User: A phenylalanine in a target loop sits at the heart of this site. The target is a cytochrome P460 domain-containing protein from an unclassified Helicobacter, and the binder is a 73-residue minibinder.

Target: MCALSAACLLGICALQAQDSTLDSASTMEHLSFPHDYKNGVMYASIKRGNVIEDICAQKADIKALQTDGKLPELTTITMEEYANNGGVRGQLNRYIIMQKRDKKWRFEAFNADKRLNTAENTNRCLSCHTSSLSGEDIVFTLDSMRNLRK

Starting binder: SEMEEIMEMIMKLKKLLKKMRENGLEDPEEQKEFRKLYKKLKKMMRDYAKKAGDPDLYNKLQDFMLEKIGIGL

Modelled complex:
């Protein structure tokens, strides 16, 4: 009776200590794939040579941009990249997301199966955006969201 | 024409971005010039769309500009 009780309490204490180490892992560099992104709005579709980029954001974030003049913290913008077959979408190649965190934007690439693509150089994404745009919301398609009619 | 001026500015920005990429996107003077011209181009497109009275025209011009310059997202 006492041995079983002591073993159970020690097991619980070990799990609580493990919880604190799991909290430190939450500071990892990578962003999670936004699995619910399709609940949002496809607000832009850009044909760029061999690819078509369909760009999505959540309706609430678009409305906040329209009323407040800036995108809220944790806004996630998701790009689906398709092959461009003479103006028609082909194979889905990959996803790129950008997410607003602490008034800065972070980029992440995912394969078509939604797994993280660690080989992609997302610093290139950030460099182009920050070099080309000013202000807090470094989104080339920002006006597309701003002008979206309900 | 005003549309010819818009198209000329789009081509100017395309050329500048190509130069910026060849220089590693690290030159602050090129960055400053691009941002200035990009802001000016957006104003030109907004003014043109307003004068034409077509609320969808600005977004069409922006999409065309992004496609020609070769930038997205």

How does the binder sit?

Advisor: Its helices lie along the target's Ser131, Leu133 and Asp143, while its tail passes that phenylalanine, Phe140, to reach a hydrophobic pocket. All structures and outcomes here are computed and await experimental testing. The parent is the best design so far. Changed residues are the binder's, and those they touch are the target's.

User: The first trial puts phenylalanine in place of Met20, which rests on Ser131, and valine in place of Gly72, which grazes Arg48 and Glu53. Is predicted binding better or worse?

Advisor: Far worse. Val72 packs against both residues, but Phe20 only brushes Ser132, and hydrogen bonds to Thr130 and Ser131 disappear. The added bulk may displace the binder.

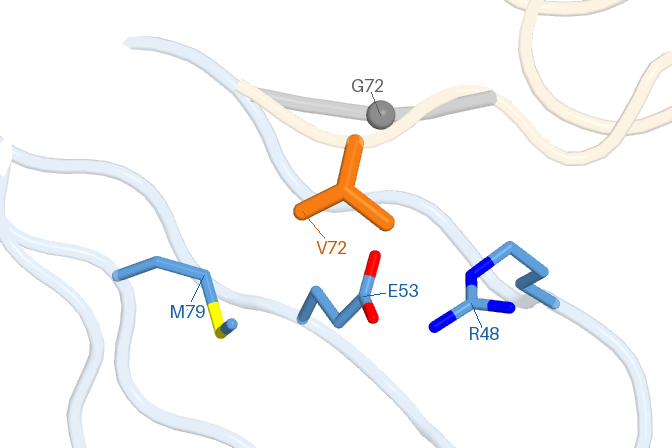
Valine in place of Gly72 near Arg48 and Glu53, with old side chains gray, new ones orange and target residues blue. These views use one predicted model apiece and draw its polar contacts as dashes; the text goes by what most predictions agree on, which may be fewer bonds.

User: Take tyrosine in place of Arg46, isoleucine for Gly70, valine for Ile71 and glutamine for Leu73. The originals contact Asp143, Arg48, Phe140 and the pocket around Ile55, respectively. Keep or toss?

Advisor: Toss; predicted binding falls sharply, and the binder cannot be placed reliably. Polar glutamine probably suits the pocket poorly, though any of the changes could contribute.

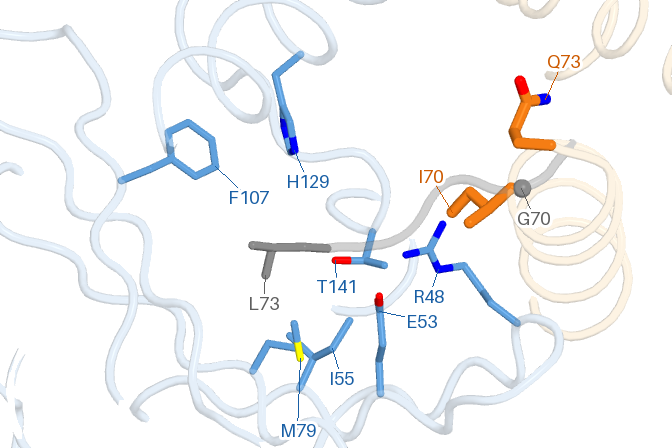
Gln73 and Ile70 overlaid on the parent's pose, near Arg48, Ile55 and Met79.

User: Consider threonine in place of Phe34, asparagine for Arg35, and glutamate for both Asp56 and Gly72. Phe34 and Arg35 cover Ser132, Asp56 pairs with Arg149, and Gly72 skims Glu53. Is the target bound less tightly?

Advisor: Yes, much less in the prediction, with no trustworthy placement. Shrinking the side chains over Ser132 may remove support, and Glu53 could repel Glu72.

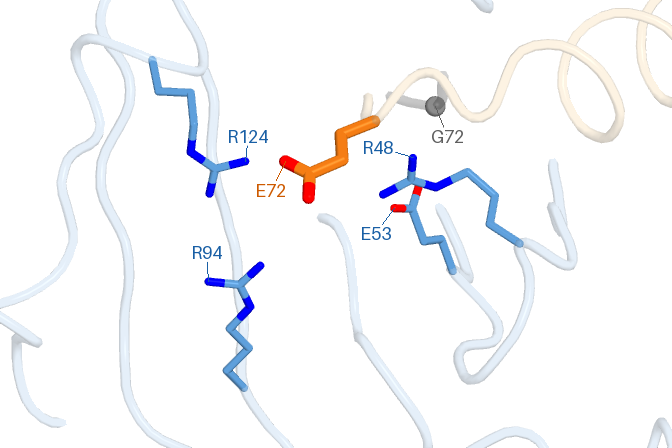
Glu72 overlaid on the parent's pose, near Arg48 and Glu53.

User: Asn59 hydrogen-bonds to Asn147, and Gln62 to Ser144. With aspartate in place of Asn59 and glutamate for Gln62, which binds more tightly, variant or parent?

Advisor: The parent, as modelled. Both bonds survive, but Glu62 lies near the like-charged Asp143, and packing on Ile46, Phe140 and His129 thins. The combined negative charge may be unwelcome.

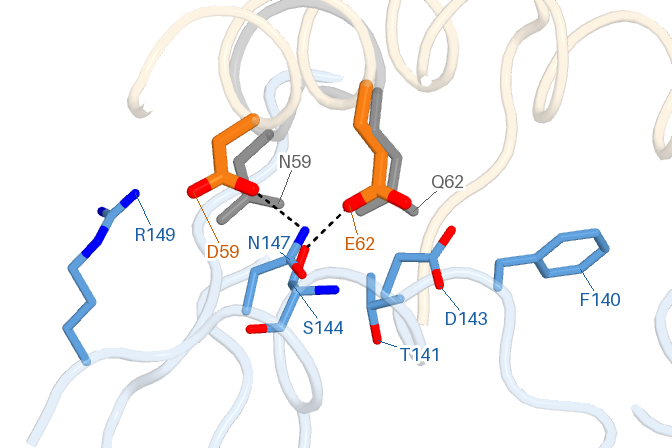
Glu62 and Asp59 beside Asp143, Ser144 and Asn147.

User: Leu66 packs on Ile46 and Phe140, and Gly70's backbone bonds to Arg48. Would asparagine in place of Leu66 and serine for Gly70 make a stronger or weaker binder?

Advisor: Weaker, by prediction. Ser70 still bonds to Arg48, but Asn66 hardly reaches its partners. That hydrophobic patch probably needs a nonpolar cover.

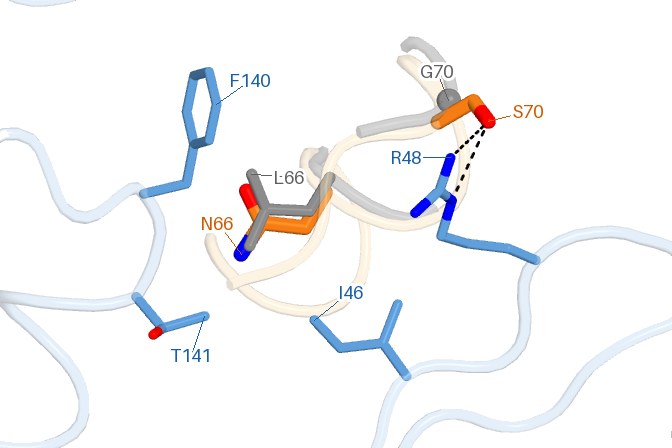
Asn66 and Ser70 with Ile46, Arg48 and Phe140.

User: I'm weighing lysine in place of Ile71, which lies on Phe140, with isoleucine for Leu73, which fills the pocket and bonds through its backbone to Glu53 and Thr141. Better or worse?

Advisor: Far worse, computationally. Lys71 packs on Cys128 and Phe140. Ile73 stays in the pocket but loses both of those bonds. Branching near the backbone may misalign the tail, or lysine's charge may be poorly accommodated.

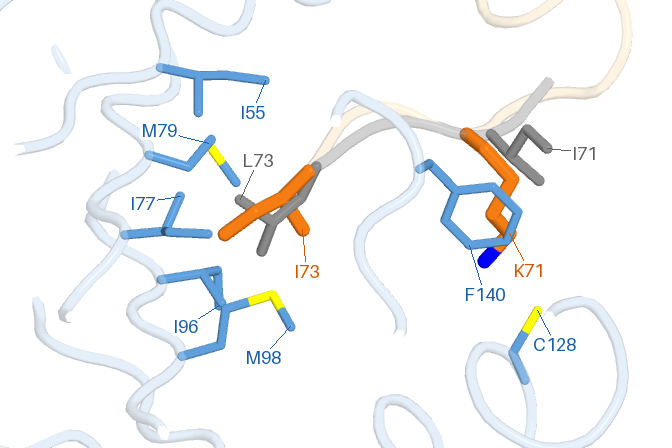
Ile73 and Lys71 among Ile55, Met98, Cys128 and Phe140.

User: Threonine in place of Lys68, which has no lasting contact, and methionine for the pocket's Leu73: keep or toss?

Advisor: Keep; predicted binding improves, and both changes enter the parent. Met73 retains the backbone bonds and trades Phe107 and His129 for Met79 and Ile96. Thr68 stays off the interface, so methionine's flexible reach is the likelier cause, though it isn't tested alone.

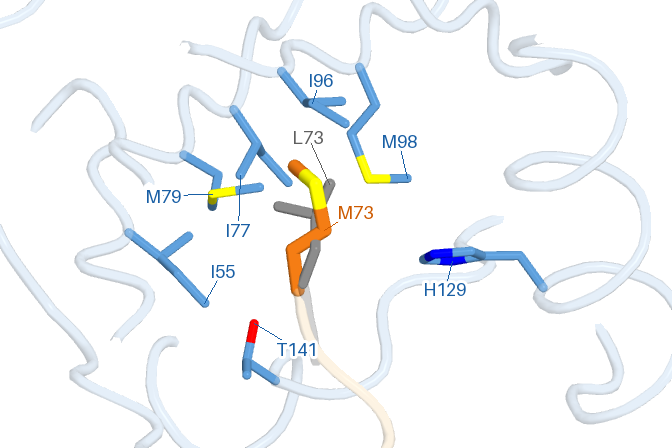
Methionine in place of Leu73, among Ile55, Met79, Ile96 and Met98.

User: Now take phenylalanine in place of Tyr58, Ile71 and Met73, plus methionine for Gln62. Tyr58 bonds to Asp143 and Gln62 to Ser144, while the others occupy Phe140 and the pocket. Does the hold loosen?

Advisor: Yes, greatly, in the model. Phe73 reaches further pocket residues and Phe71 adds Ser132, but the bonds to Asp143, Ser144 and Glu53 go. Rigid rings may fit the tail's surroundings poorly despite touching more.

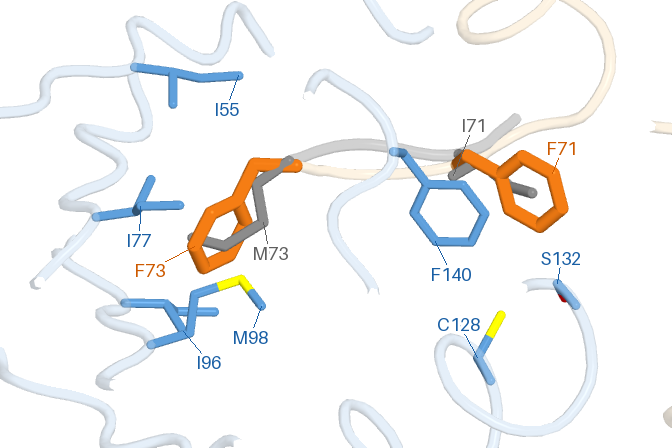
Phe73 and Phe71 with Ile55, Ile96, Ser132 and Phe140.

User: Phe34 rests on Ser132, and Glu67 lies along Ile46 and Lys47. Compare tryptophan in place of Phe34 and asparagine for Glu67 with the parent. Which binds more tightly?

Advisor: The parent, by a wide computed margin. Trp34 adds a bond to Ser132's backbone. Asn67 keeps a bond to Lys47's backbone but loses the packing, perhaps because it is shorter.

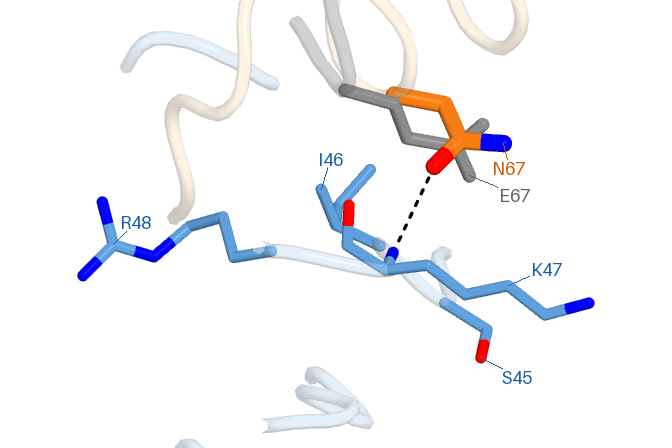
Asn67 beside Ile46 and Lys47.

User: Leu25 touches Ser127 and Cys128 and bonds to Ser131, while Asp63 touches Ile46. Stronger or weaker with phenylalanine in place of Leu25 and glutamine for Asp63?

Advisor: Stronger, as predicted, and both carry forward. Phe25 spreads over all three residues, and Gln63 adds a bond to Ser45's backbone. Either could explain the gain.

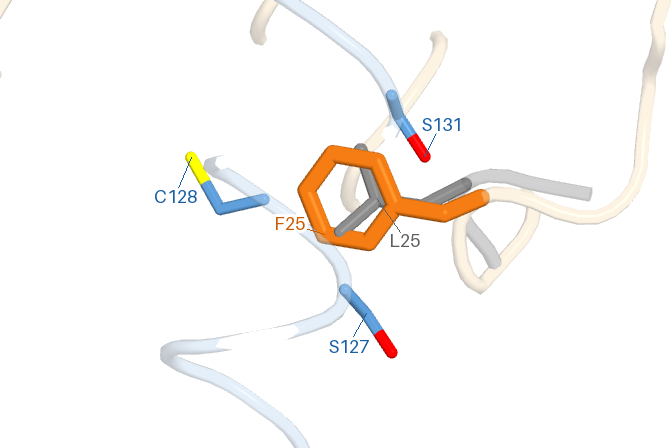
Phe25 against Ser127, Cys128 and Ser131.

User: I'm considering glutamate in place of both Phe25, on that helix, and Leu66, on Phe140. Better or worse?

Advisor: Predicted binding is far worse. Each glutamate only skims the target, and the binder's Met20 leaves Ser131. Charged groups seem poor substitutes for hydrophobic cover here.

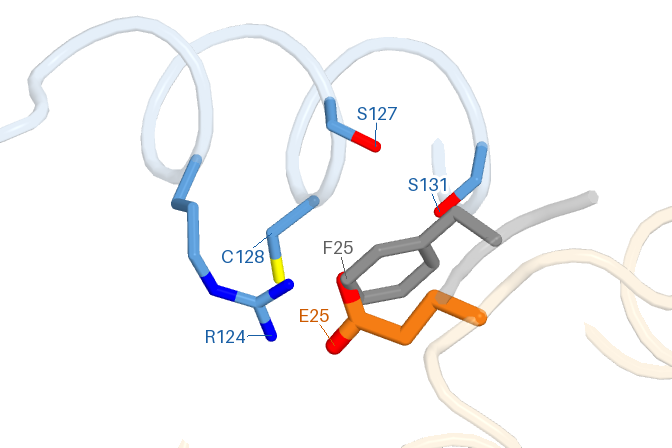
Glu25 near Arg124, Ser127, Cys128 and Ser131.

User: Leucine in place of Phe34, on Ser132, and tryptophan for Tyr38, on Leu133: keep or toss?

Advisor: Toss; modelled binding drops steeply. Leu34 adds Ser131 and Trp38 adds Phe140, but the binder's Met20 and Arg35 lose packing on the serines. The reshaped surface may unseat those neighbours.

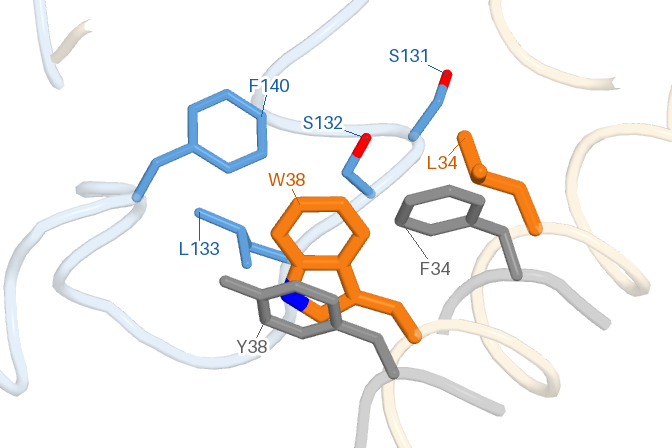
Trp38 and Leu34 with Ser131, Ser132, Leu133 and Phe140.

User: Take arginine in place of Lys14, histidine for Leu17, aspartate for Gln62 and leucine for Ile71. Lys14 has no stable partner, Leu17 grazes Ser132, Gln62 bonds to Ser144, and Ile71 touches Phe140. Is binding less tight?

Advisor: No, it is predicted to be tighter, and all four join the parent. His17 bonds to Ser132, Leu71 stays on Phe140, and Arg14 remains free. Yet Asp62 gives up Ser144 and sits near Asp143, which loses its salt bridge with the binder's Arg46. The contacts don't clearly explain the gain, but an acid at 62 is evidently tolerable.

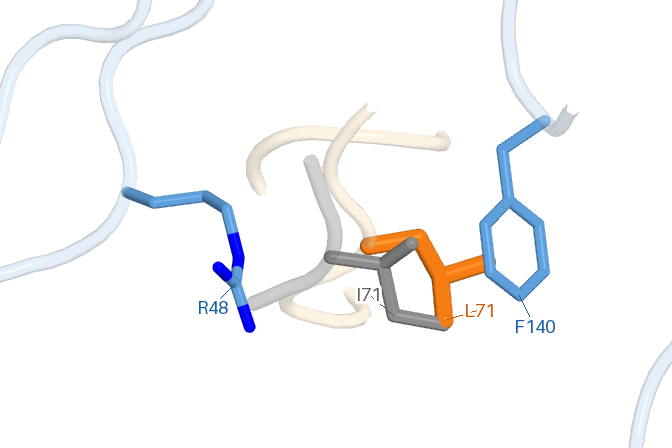
Leu71 near Arg48 and Phe140.

User: Phe25 covers Ser127, Cys128 and Ser131, and Asp56 pairs with Arg149. Which binds more tightly, the parent or a variant with leucine in place of Phe25 and asparagine for Asp56?

Advisor: Neither; the predictions look equivalent, so the parent stands. Leu25 keeps Ser127 and Cys128, and Asn56 lets go of Arg149. Both the ring and the salt bridge seem dispensable.

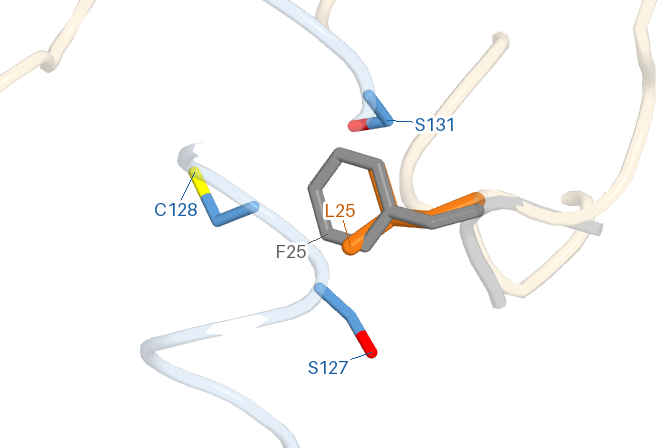
Leu25 beside Ser127, Cys128 and Ser131.

User: Arg35 bonds to the backbone of Thr130 and Ser131, and Glu67 to that of Lys47. Stronger or weaker with tyrosine in place of Arg35 and lysine for Glu67?

Advisor: Weaker, in the model. Tyr35 lies on Leu133 and Ser134 without those bonds, and Lys67 scarcely meets Lys47. Lost hydrogen bonds and like charges are plausible causes.

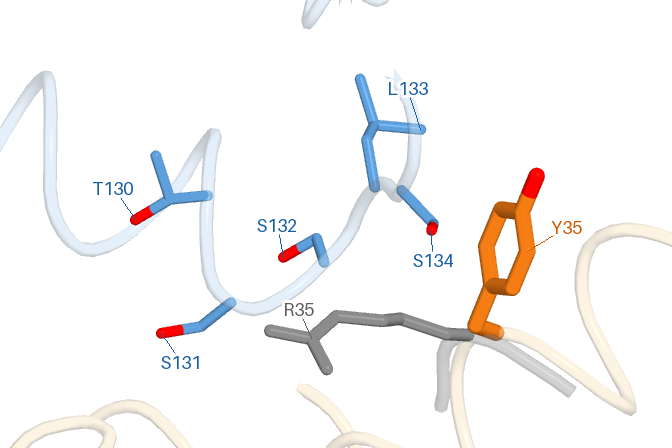
Tyr35 along the target's Thr130 to Ser134.

User: Suppose I order tryptophan in place of Phe34, on Ser132, with tyrosine for Glu67, on Ile46 and Lys47. Better or worse?

Advisor: Expect worse. Trp34 again bonds to Ser132, but the binder's Arg35 loses its packing, possibly through crowding. Tyr67 touches Lys47 without the backbone bond.

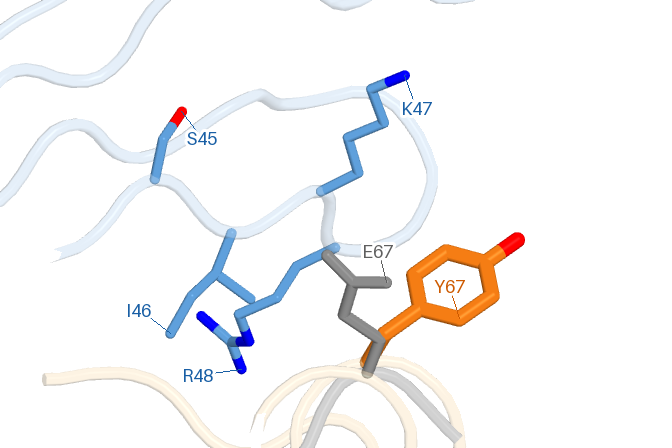
Tyr67 near Ile46 and Lys47.

User: Phenylalanine in place of His17, which bonds to Ser132, and lysine for Gln63, which meets Ser45 and Ile46: keep or toss?

Advisor: Either; predicted binding is about the same, and the parent stays. Phe17 packs on Cys128 instead, and Lys63 keeps the Ser45 bond. Both positions appear adaptable.

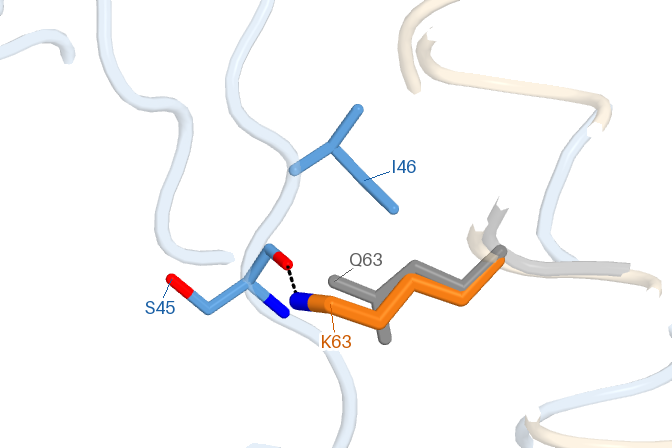
Lys63 beside Ser45 and Ile46.

User: Consider histidine in place of both Gln31 and Pro55, glutamate for Lys39 and phenylalanine for Tyr58. Gln31 touches Ser131, Pro55 grazes Arg149, Lys39 grazes Ser134, and Tyr58 bonds to Asp143. Is the target held less tightly?

Advisor: No, about equally by prediction, leaving the parent unchanged. His31 bonds to Ser131, His55 touches Asn147, Glu39 is free, and Phe58 still packs on Asp143. Tyrosine's hydroxyl seems optional, unless the new contacts compensate.

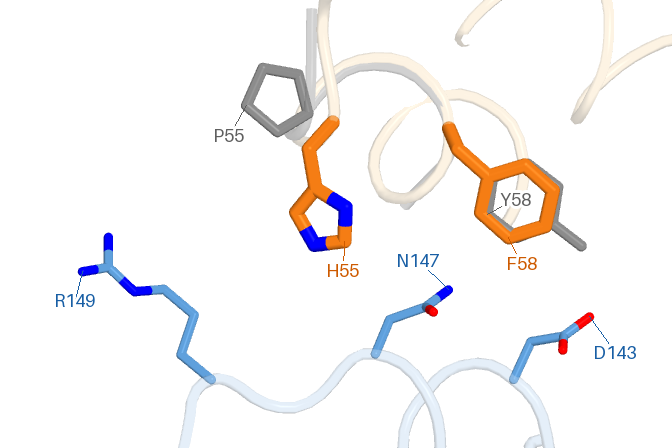
Phe58 and His55 with Asp143, Asn147 and Arg149.

User: Which design comes out best overall?

Advisor: The one with Arg14, His17, Phe25, Asp62, Gln63, Thr68, Leu71 and Met73, predicted to bind far better than the start.

Final binder: SEMEEIMEMIMKLRKLHKKMRENGFEDPEEQKEFRKLYKKLKKMMRDYAKKAGDPDLYNKLDQFMLETIGLGM

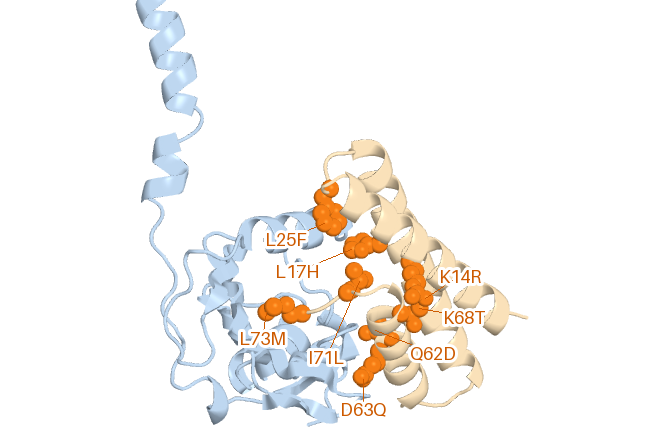
The final complex, with the target pale blue, the binder pale orange and changed side chains as orange spheres.

User: What does this target want from a binder?

Advisor: The predictions favor a flexible hydrophobic residue, best methionine, at binder position 73. It fills the pocket of Ile55, Ile77, Met79, Ile96 and Met98 while its backbone bonds to Glu53, Phe140 and Thr141. They also favor aliphatic side chains at 66 and 71 over Phe140, with glycines retained at 70 and 72.

Along the target's Ser127 to Leu133, they favor phenylalanine or leucine at 25, together with Met20, Phe34, Tyr38 and the hydrogen-bonding Arg35. Glutamate at 67 suits Lys47. Binder positions 17, 56, 58 and 63 look more forgiving.

Designs fare worse in the models with polar residues at 66 or 73, glutamate at 25, tryptophan at 34 or 38, or added bulk in the tail's glycine positions. Because changes come in groups, each of these preferences remains an inference.